The nanobody covered a helix of its target, a hydrogenase maturation protease from Planctomycetota, together with a neighbouring helix and the edge of a nearby sheet. All the structures and binding outcomes described here were computed, and none was measured.

Target sequence: MKLAALVIGLGNTLRGDDALGPIAAERVRQVVDPQAVRVINRCEPTPDLALELSKTGRAVFLDASIEGPADRVLVRRLQETHAAEALGHQLSLGTLLSLTRRLYDDVPEAFAITFPGRTFELSDRCLTPEAESAVATMVAKTLRVIESKQVIADA

Starting nanobody: QVQLQESGGGLVQAGGSLRLSCAASGSIFRDNTMGWYRQAPGKEREFVATISRLGRPVYADSVKGRFTISRDNAKNTVYLQMNSLKPEDTAVYYCAVDPVNLNREYDDYLYWGQGTQVTVSS

Structure prediction before any mutation:
């Protein structure tokens, strides 16, 4: 049985604006039907997520970015990538999607929704004011993506 | 062509209420997230509230509990009920549409109305 959507919050809640992803994901969890939309939090992308990705038609990754348009939430469509990487590199979302196809023959339409973080230092304070203000926009954009009936055309 | 027409702004005493309305073209309205943003003098435009295609609202923390967004798909209209107004709510309020295009790789192409002034006096 295939879920309508999977929402994945990425980031470390002890590192300032890196908490953006998990915080936004939790807000999404509070407003969606849990039988249709699954929400998961991870510090970073891991290969075990390939199984979860294979069970949904659409996935949204919520994350802080290091760079990007100042004070703007960015919605990006993700593409599979096949780059061979040396061990020890962080798993890219494109590589995770390729792994999902390779292991399970099924990959979702996938999107990243990000906001540039201003600080990533260890702290028990979560978000800068700018990042705190962006959470609601990130949630709104997530709902837009997962509720759309638009079919993405293949190239 | 996108047409967004705001109304309902005005001058109100602190603690008072206003209801903003925004009428939009039928095709752009029913398929998309509709929302309200505001801009106070000397400040950047900020998120106030959105309502998704399926009617799920999202609010900025500063307005949660005081403002209610709703949509009437038969009238192609989005509303913002603003209660317990404070002087810091004074701003131009803009209706916005966030059209879905999942084949594009960019962040933001909101279409804006012309805005309606809300002034809250103490």
């Amino acid at each position: 049985m295939k879920l309508a959507a999977l929402v994945i919050g990425l980031g470390n809640t002890l590192r300032g604006d890196d908490a953006l992803g998990p915080i936004a994901a939790e807000r999404v969890r509070q407003v969606v039907d849990p039988q249709a939309v699954r929400v998961i939090n991870r510090c970073e992308p891991t290969p075990d997520l390939a199984l979860e990705l294979s069970k949904t038609g659409r996935a949204v990754f919520l994350d802080a970015s290091i760079e990007g348009p100042a004070d703007r939430v960015l919605v990006r469509r993700l593409q599979e990538t096949h780059a061979a990487e040396a061990l020890g590199h962080q798993l890219s979302l494109g590589t995770l999607l390729s792994l999902t196809r390779r292991l399970y023959d099924d990959v979702p339409e996938a999107f990243a929704i990000t906001f540039p973080g201003r600080t990533f230092e260890l702290s028990d304070r979560c978000l800068t004011p700018e990042a705190e203000s962006a959470v609601a926009t990130m949630v709104a954009k997530t709902l837009r993506v997962i509720e759309s009936k638009q079919v993405i055309a293949d190239a | 062509q996108v047409q967004l027409q705001e109304s309902g702004g005005g001058l109100v005493q602190a603690g008072g209420s206003l209801r903003l309305s925004c009428a939009a073209s039928g095709s752009i309205f029913r398929d998309n997230t509709m929302g309200w943003y505001r801009q106070a003098p000397g400040k950047e435009r900020e998120f106030v509230a959105t309502i998704s295609r399926l009617g799920r609202p999202v609010y900025a923390d500063s307005v949660k509990g005081r403002f209610t967004i709703s949509r009437d798909n038969a009238k192609n209209t989005v509303y913002l009920q603003m209660n317990s107004l404070k002087p810091e709510d004074t701003a131009v309020y803009y209706c916005a549409v966030d059209p879905v295009n999942l084949n594009r790789e960019y962040d933001d192409y909101l279409y804006w109305g012309q805005g309606t002034q809300v002034t809250v006096s103490s």

Numbering runs sequentially along each chain, without an antibody scheme. At the start, binder F47, T50 and V58 lay over a small nonpolar patch formed by target A136, V139 and A140. CDR2 surrounded target E147, while CDR3 passed over target K141 and R144 toward the sheet. Each trial placed substitutions in the parent, meaning the best design up to that point.

In trial 1, L54N+P99Y+N101T came out far behind in the prediction. Binder L54 in CDR2 had rested against target E147 and hydrogen-bonded to it through the backbone. In CDR3, P99 had made a backbone hydrogen bond to target R144, and N101 had only grazed target Q150. The variant could not be placed reliably, so the responsible change was unclear.

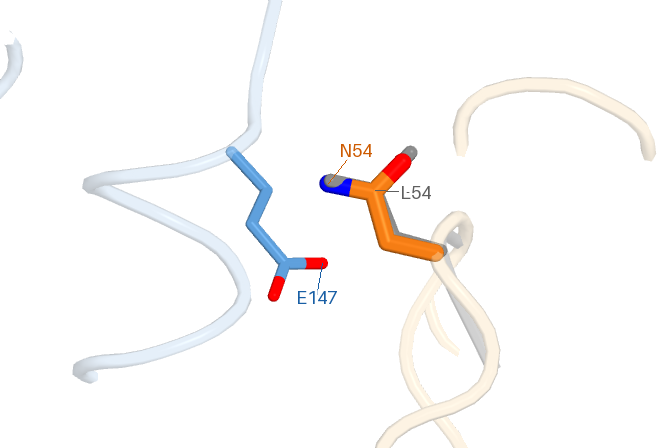
L54N beside target E147, with the old side chain in gray, the new one in orange and target residues in blue. These views use one predicted model apiece and draw its polar contacts as dashes; the discussion ignores those that don't recur across predictions.

Trial 2, S52K+Y106W, underperformed heavily in silico. The small hydroxyl of binder S52 had bonded to target E147, whereas Y106 in CDR3 had only brushed target L74 and V75. Lysine complements glutamate in charge but may have been too long for this spot, although no dependable binding geometry emerged to test that idea.

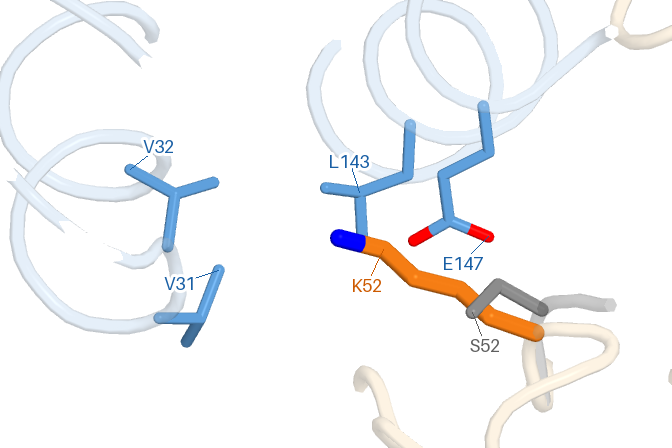
S52K near target V31, L143 and E147, with the variant laid onto the parent's pose.

The predicted effect of T33Y+L54K in trial 3 was strongly negative. A bulky ring replaced binder T33, a CDR1 residue just within reach of target R144, and lysine replaced the leucine lying against target E147. The placement was again uncertain. Putting a positive charge near that glutamate had not been enough to make the pair work.

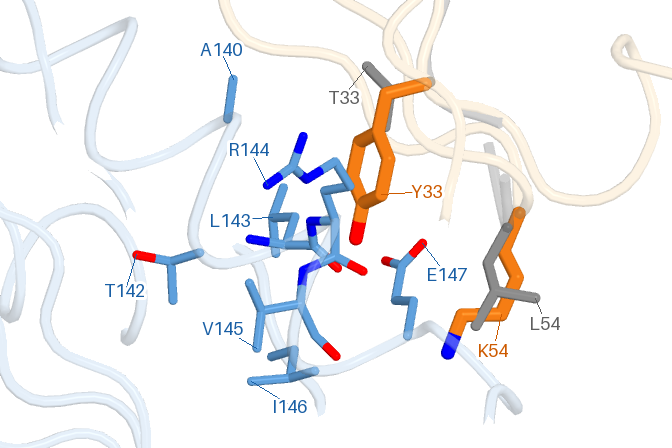
L54K and T33Y along target A140, L143, R144 and E147, with the variant laid onto the parent's pose.

With E105A+Y106D, trial 4 came out about level in the prediction. Binder position 105 gave up its packing against target R76 for a glancing contact with target V75, and D106 skimmed target L74 and V75 as the tyrosine had. Binder V100 also left target S148. This stretch of CDR3 apparently contributed little at that stage, and the parent was kept.

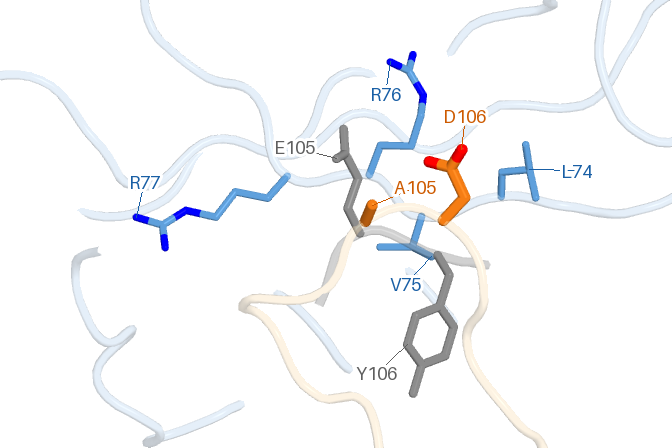
Y106D and E105A beside target L74, V75, R76 and R77.

Trial 5, V100P+E105D, outperformed the parent in silico. Binder V100 had packed against target R144 and S148, while the proline lay only lightly against target R144 and Q150. D105 preserved the contact with target R76 using a shorter side chain. These contacts did not explain the gain, though a second consecutive proline may have stiffened CDR3 usefully. Both substitutions were carried forward.

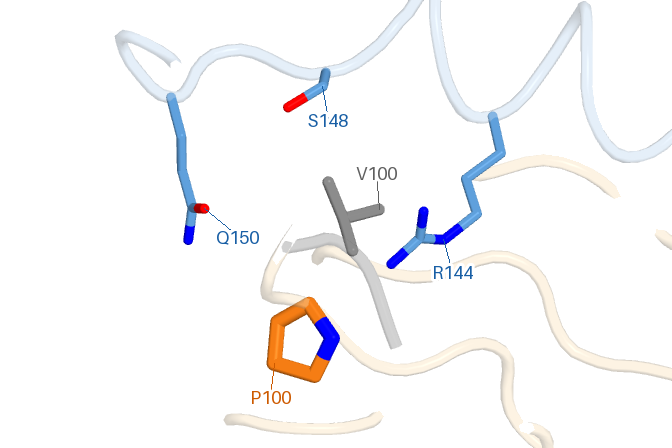
V100P near target R144, S148 and Q150.

For T33E+V58Q+D105W in trial 6, the predicted effect was negative and large. Binder T33 had been at the edge of target R144, V58 had covered target A136, V139 and A140, and D105 had leaned on target R76. A polar glutamine seemed a poor match for the nonpolar patch, but without a credible model of the complex it could not be singled out.

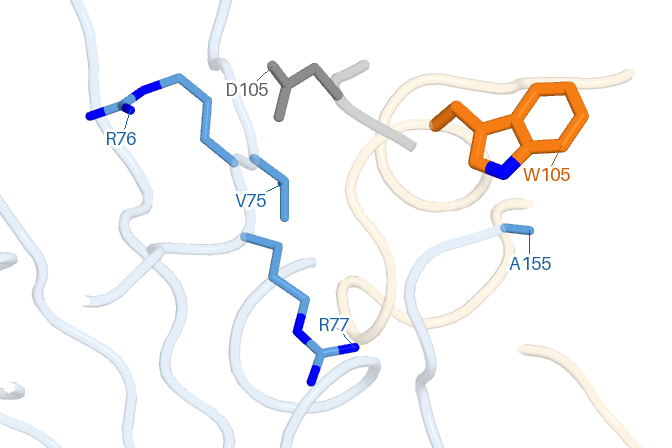
D105W near target V75, R76 and R77, with the variant laid onto the parent's pose.

D98E+D107G came out behind in the prediction in trial 7. In CDR3, binder D98 had formed salt bridges with both target K141 and R144. The longer glutamate held R144, adding a backbone hydrogen bond, but let go of K141. Glycine at 107 removed a salt bridge to target R72 and packing against target L74, and binder F47 lost target T137. The missing charge pairs plausibly accounted for the decline.

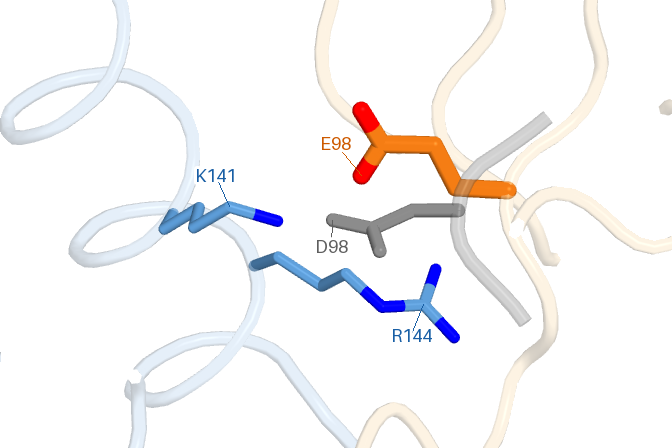
D98E beside target K141 and R144.

Trial 8 combined T50S+P100L+N103W and underperformed by a wide margin in silico. Serine lacks the methyl group of binder T50, which had sat against target A140. In CDR3, P100 had been loosely near target R144 and Q150, and N103 near the target's C-terminal tail. No trustworthy arrangement was found, leaving lost packing, loop flexibility and added bulk all as possible causes.

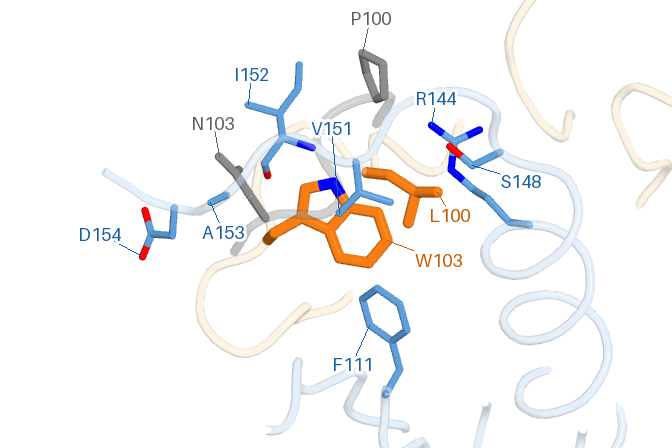
N103W and P100L near target F111, R144, S148 and I152.

In trial 9, D98N+N103T had a sharply negative predicted effect. Asparagine kept roughly the shape of binder D98 but lacked the charge that had paired with target K141 and R144. N103 had made only faint contact with the target's tail. The complex was too uncertain to interpret, but neutralizing the aspartate was the likelier cause.

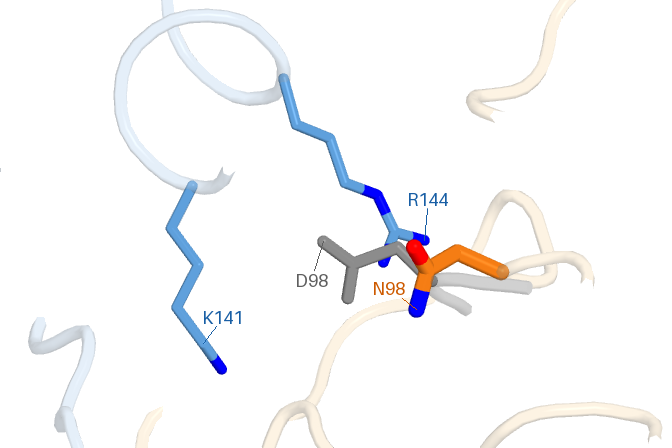
D98N next to target K141 and R144.

N101D+Y109F, in trial 10, came out ahead in the prediction. Binder position 101 went from grazing target R144 to hydrogen-bonding with target Q150. F109 just reached target K141, where the tyrosine had made no consistent contact. Binder L102 gained packing and a backbone hydrogen bond with target Q150, and D105 bonded to the backbone of target R77. CDR3 appeared better seated overall, and this variant became the parent.

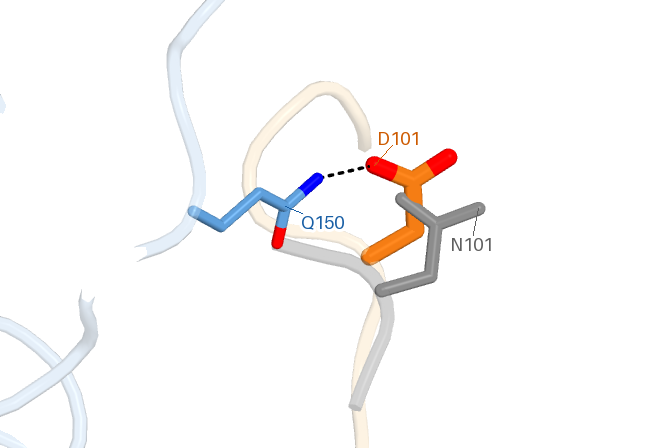
N101D beside target Q150.

Trial 11, S52T+N103W+Y106W, came out well behind in the prediction. Binder T52 retained the hydrogen bond to target E147, but W103 traded packing against target I152 for marginal contacts. By now Y106 packed against target V75 and K141 and made a backbone-to-backbone hydrogen bond with V75, all of which W106 lost. Binder R53 also dropped a bond to target E147, D101 its bond to target Q150, and F47 its contact with target T137. The tryptophans may have pushed CDR3 out of place.

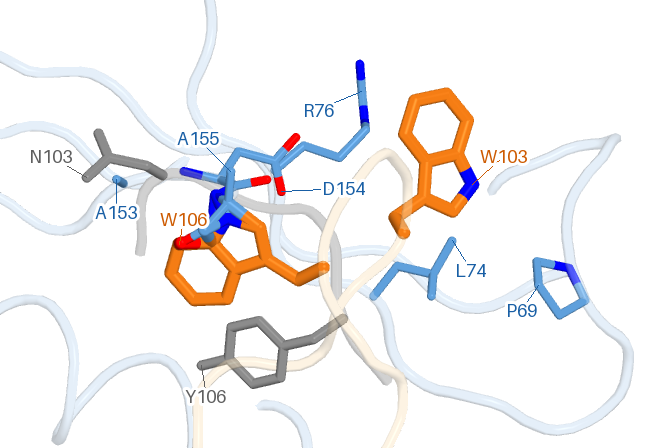
Y106W and N103W near target L74, R76 and D154, with the parent laid onto the variant's pose.

The predicted effect was negative for P99L+D105P in trial 12. Binder position 99 lost its light contact with target R144. D105 had packed against target R76 and bonded to the backbone of target R77, whereas proline, which cannot donate a hydrogen bond, merely brushed target V75. Bonds from binder N32 to target R144 and from D101 to target Q150 disappeared too, suggesting a wider shift of the loops.

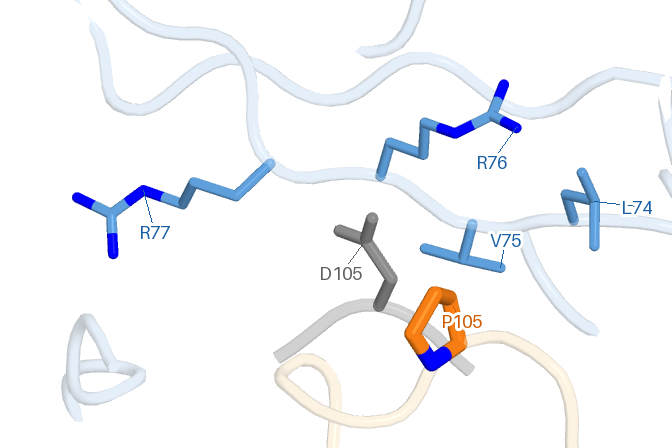
D105P along target L74, V75, R76 and R77.

In trial 13, R56I+P99L+N103R outperformed the parent in silico. Binder R56 in CDR2 had made a salt bridge with target E147, bonded to the backbone of target V31 and lain against target L143. Isoleucine gave up the polar links and packed against both V31 and L143, a natural match for these aliphatic side chains. L99 made no lasting contact, and R103 left target I152 to graze target R77. Binder D101 and L102 lost their bonds to target Q150, and S52 its packing with target L143. The new hydrophobic contact may have outweighed these losses, though it was never tested alone. All three substitutions were kept.

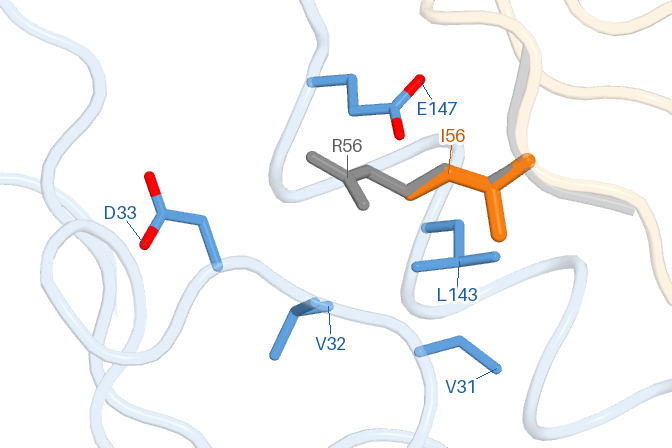
R56I among target V31, L143 and E147.

Trial 14, L54N+P100E+R103W, underperformed severely in silico. Binder N54 still touched target E147 but lost the backbone hydrogen bond, and neighbouring R53 exchanged its hydrogen bonds with that residue for packing alone. E100 scarcely reached target R144 despite its opposite charge, W103 found no stable partner, and binder Y106 lost its backbone bond to target V75. Both CDR2 and CDR3 seemed to have loosened.

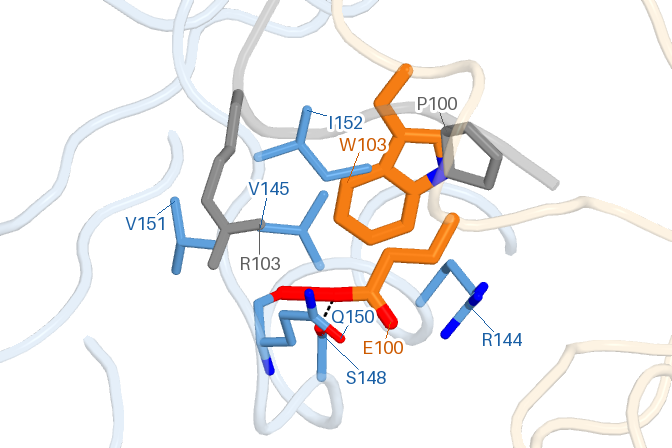
R103W and P100E near target R144, S148, Q150 and I152, with the parent laid onto the variant's pose.

L99P+D105Y came out behind in the prediction in trial 15. The restored proline regained a backbone hydrogen bond to target R144, and Y105 packed against target P69 and L74, where the aspartate had only skirted target V75 to R77. However, binder N32 and P100 lost their contacts with target R144, and Y106 its backbone bond to target V75. The new ring may have gained its packing by displacing the loop.

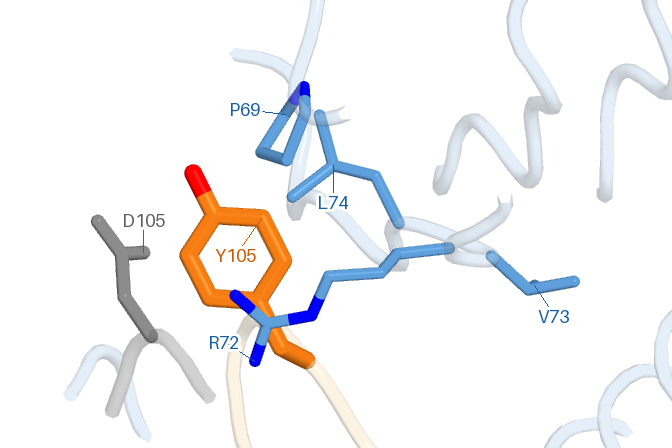
D105Y near target P69, R72 and L74, with the parent laid onto the variant's pose.

The best design overall was the one from trial 13, carrying R56I+P99L+V100P+N101D+N103R+E105D+Y109F. It came out far ahead of the starting nanobody in the prediction, and its interface was modelled with confidence.

Final nanobody: QVQLQESGGGLVQAGGSLRLSCAASGSIFRDNTMGWYRQAPGKEREFVATISRLGIPVYADSVKGRFTISRDNAKNTVYLQMNSLKPEDTAVYYCAVDLPDLRRDYDDFLYWGQGTQVTVSS

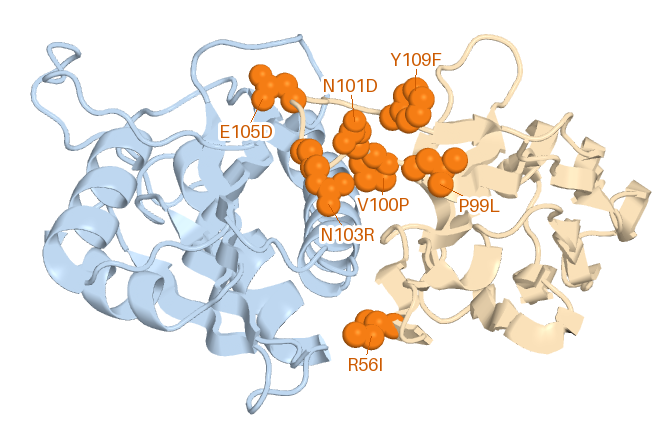
The whole final complex, with the target in pale blue, the binder in pale orange and the side chains that differ from the start as orange spheres.

Since substitutions always came in groups, the preferences at single positions remained inferences. Along the main helix, the predictions favored binder F47, T50 and V58 packed over the patch around target A140, and an aliphatic side chain at 56 against target V31 and L143. Target E147 was best held by a small hydroxyl at binder 52 and the backbones of R53 and L54. In CDR3, the favored pattern was aspartate at 98 for target K141 and R144, proline at 100 against R144, leucine at 102 against target F111, Y106 bonded backbone to backbone with target V75, and aspartate at 107 paired with target R72.

The predictions went against every variant that replaced L54 or D98, or that put tryptophan at 103 or 106. Position 105 accepted alanine, aspartate or glutamate, while variants with proline or an aromatic ring there fell behind. Overall, the models favored compact nonpolar packing and well-placed aspartates, with no added bulk to disturb the backbone hydrogen bonds at target E147 and V75.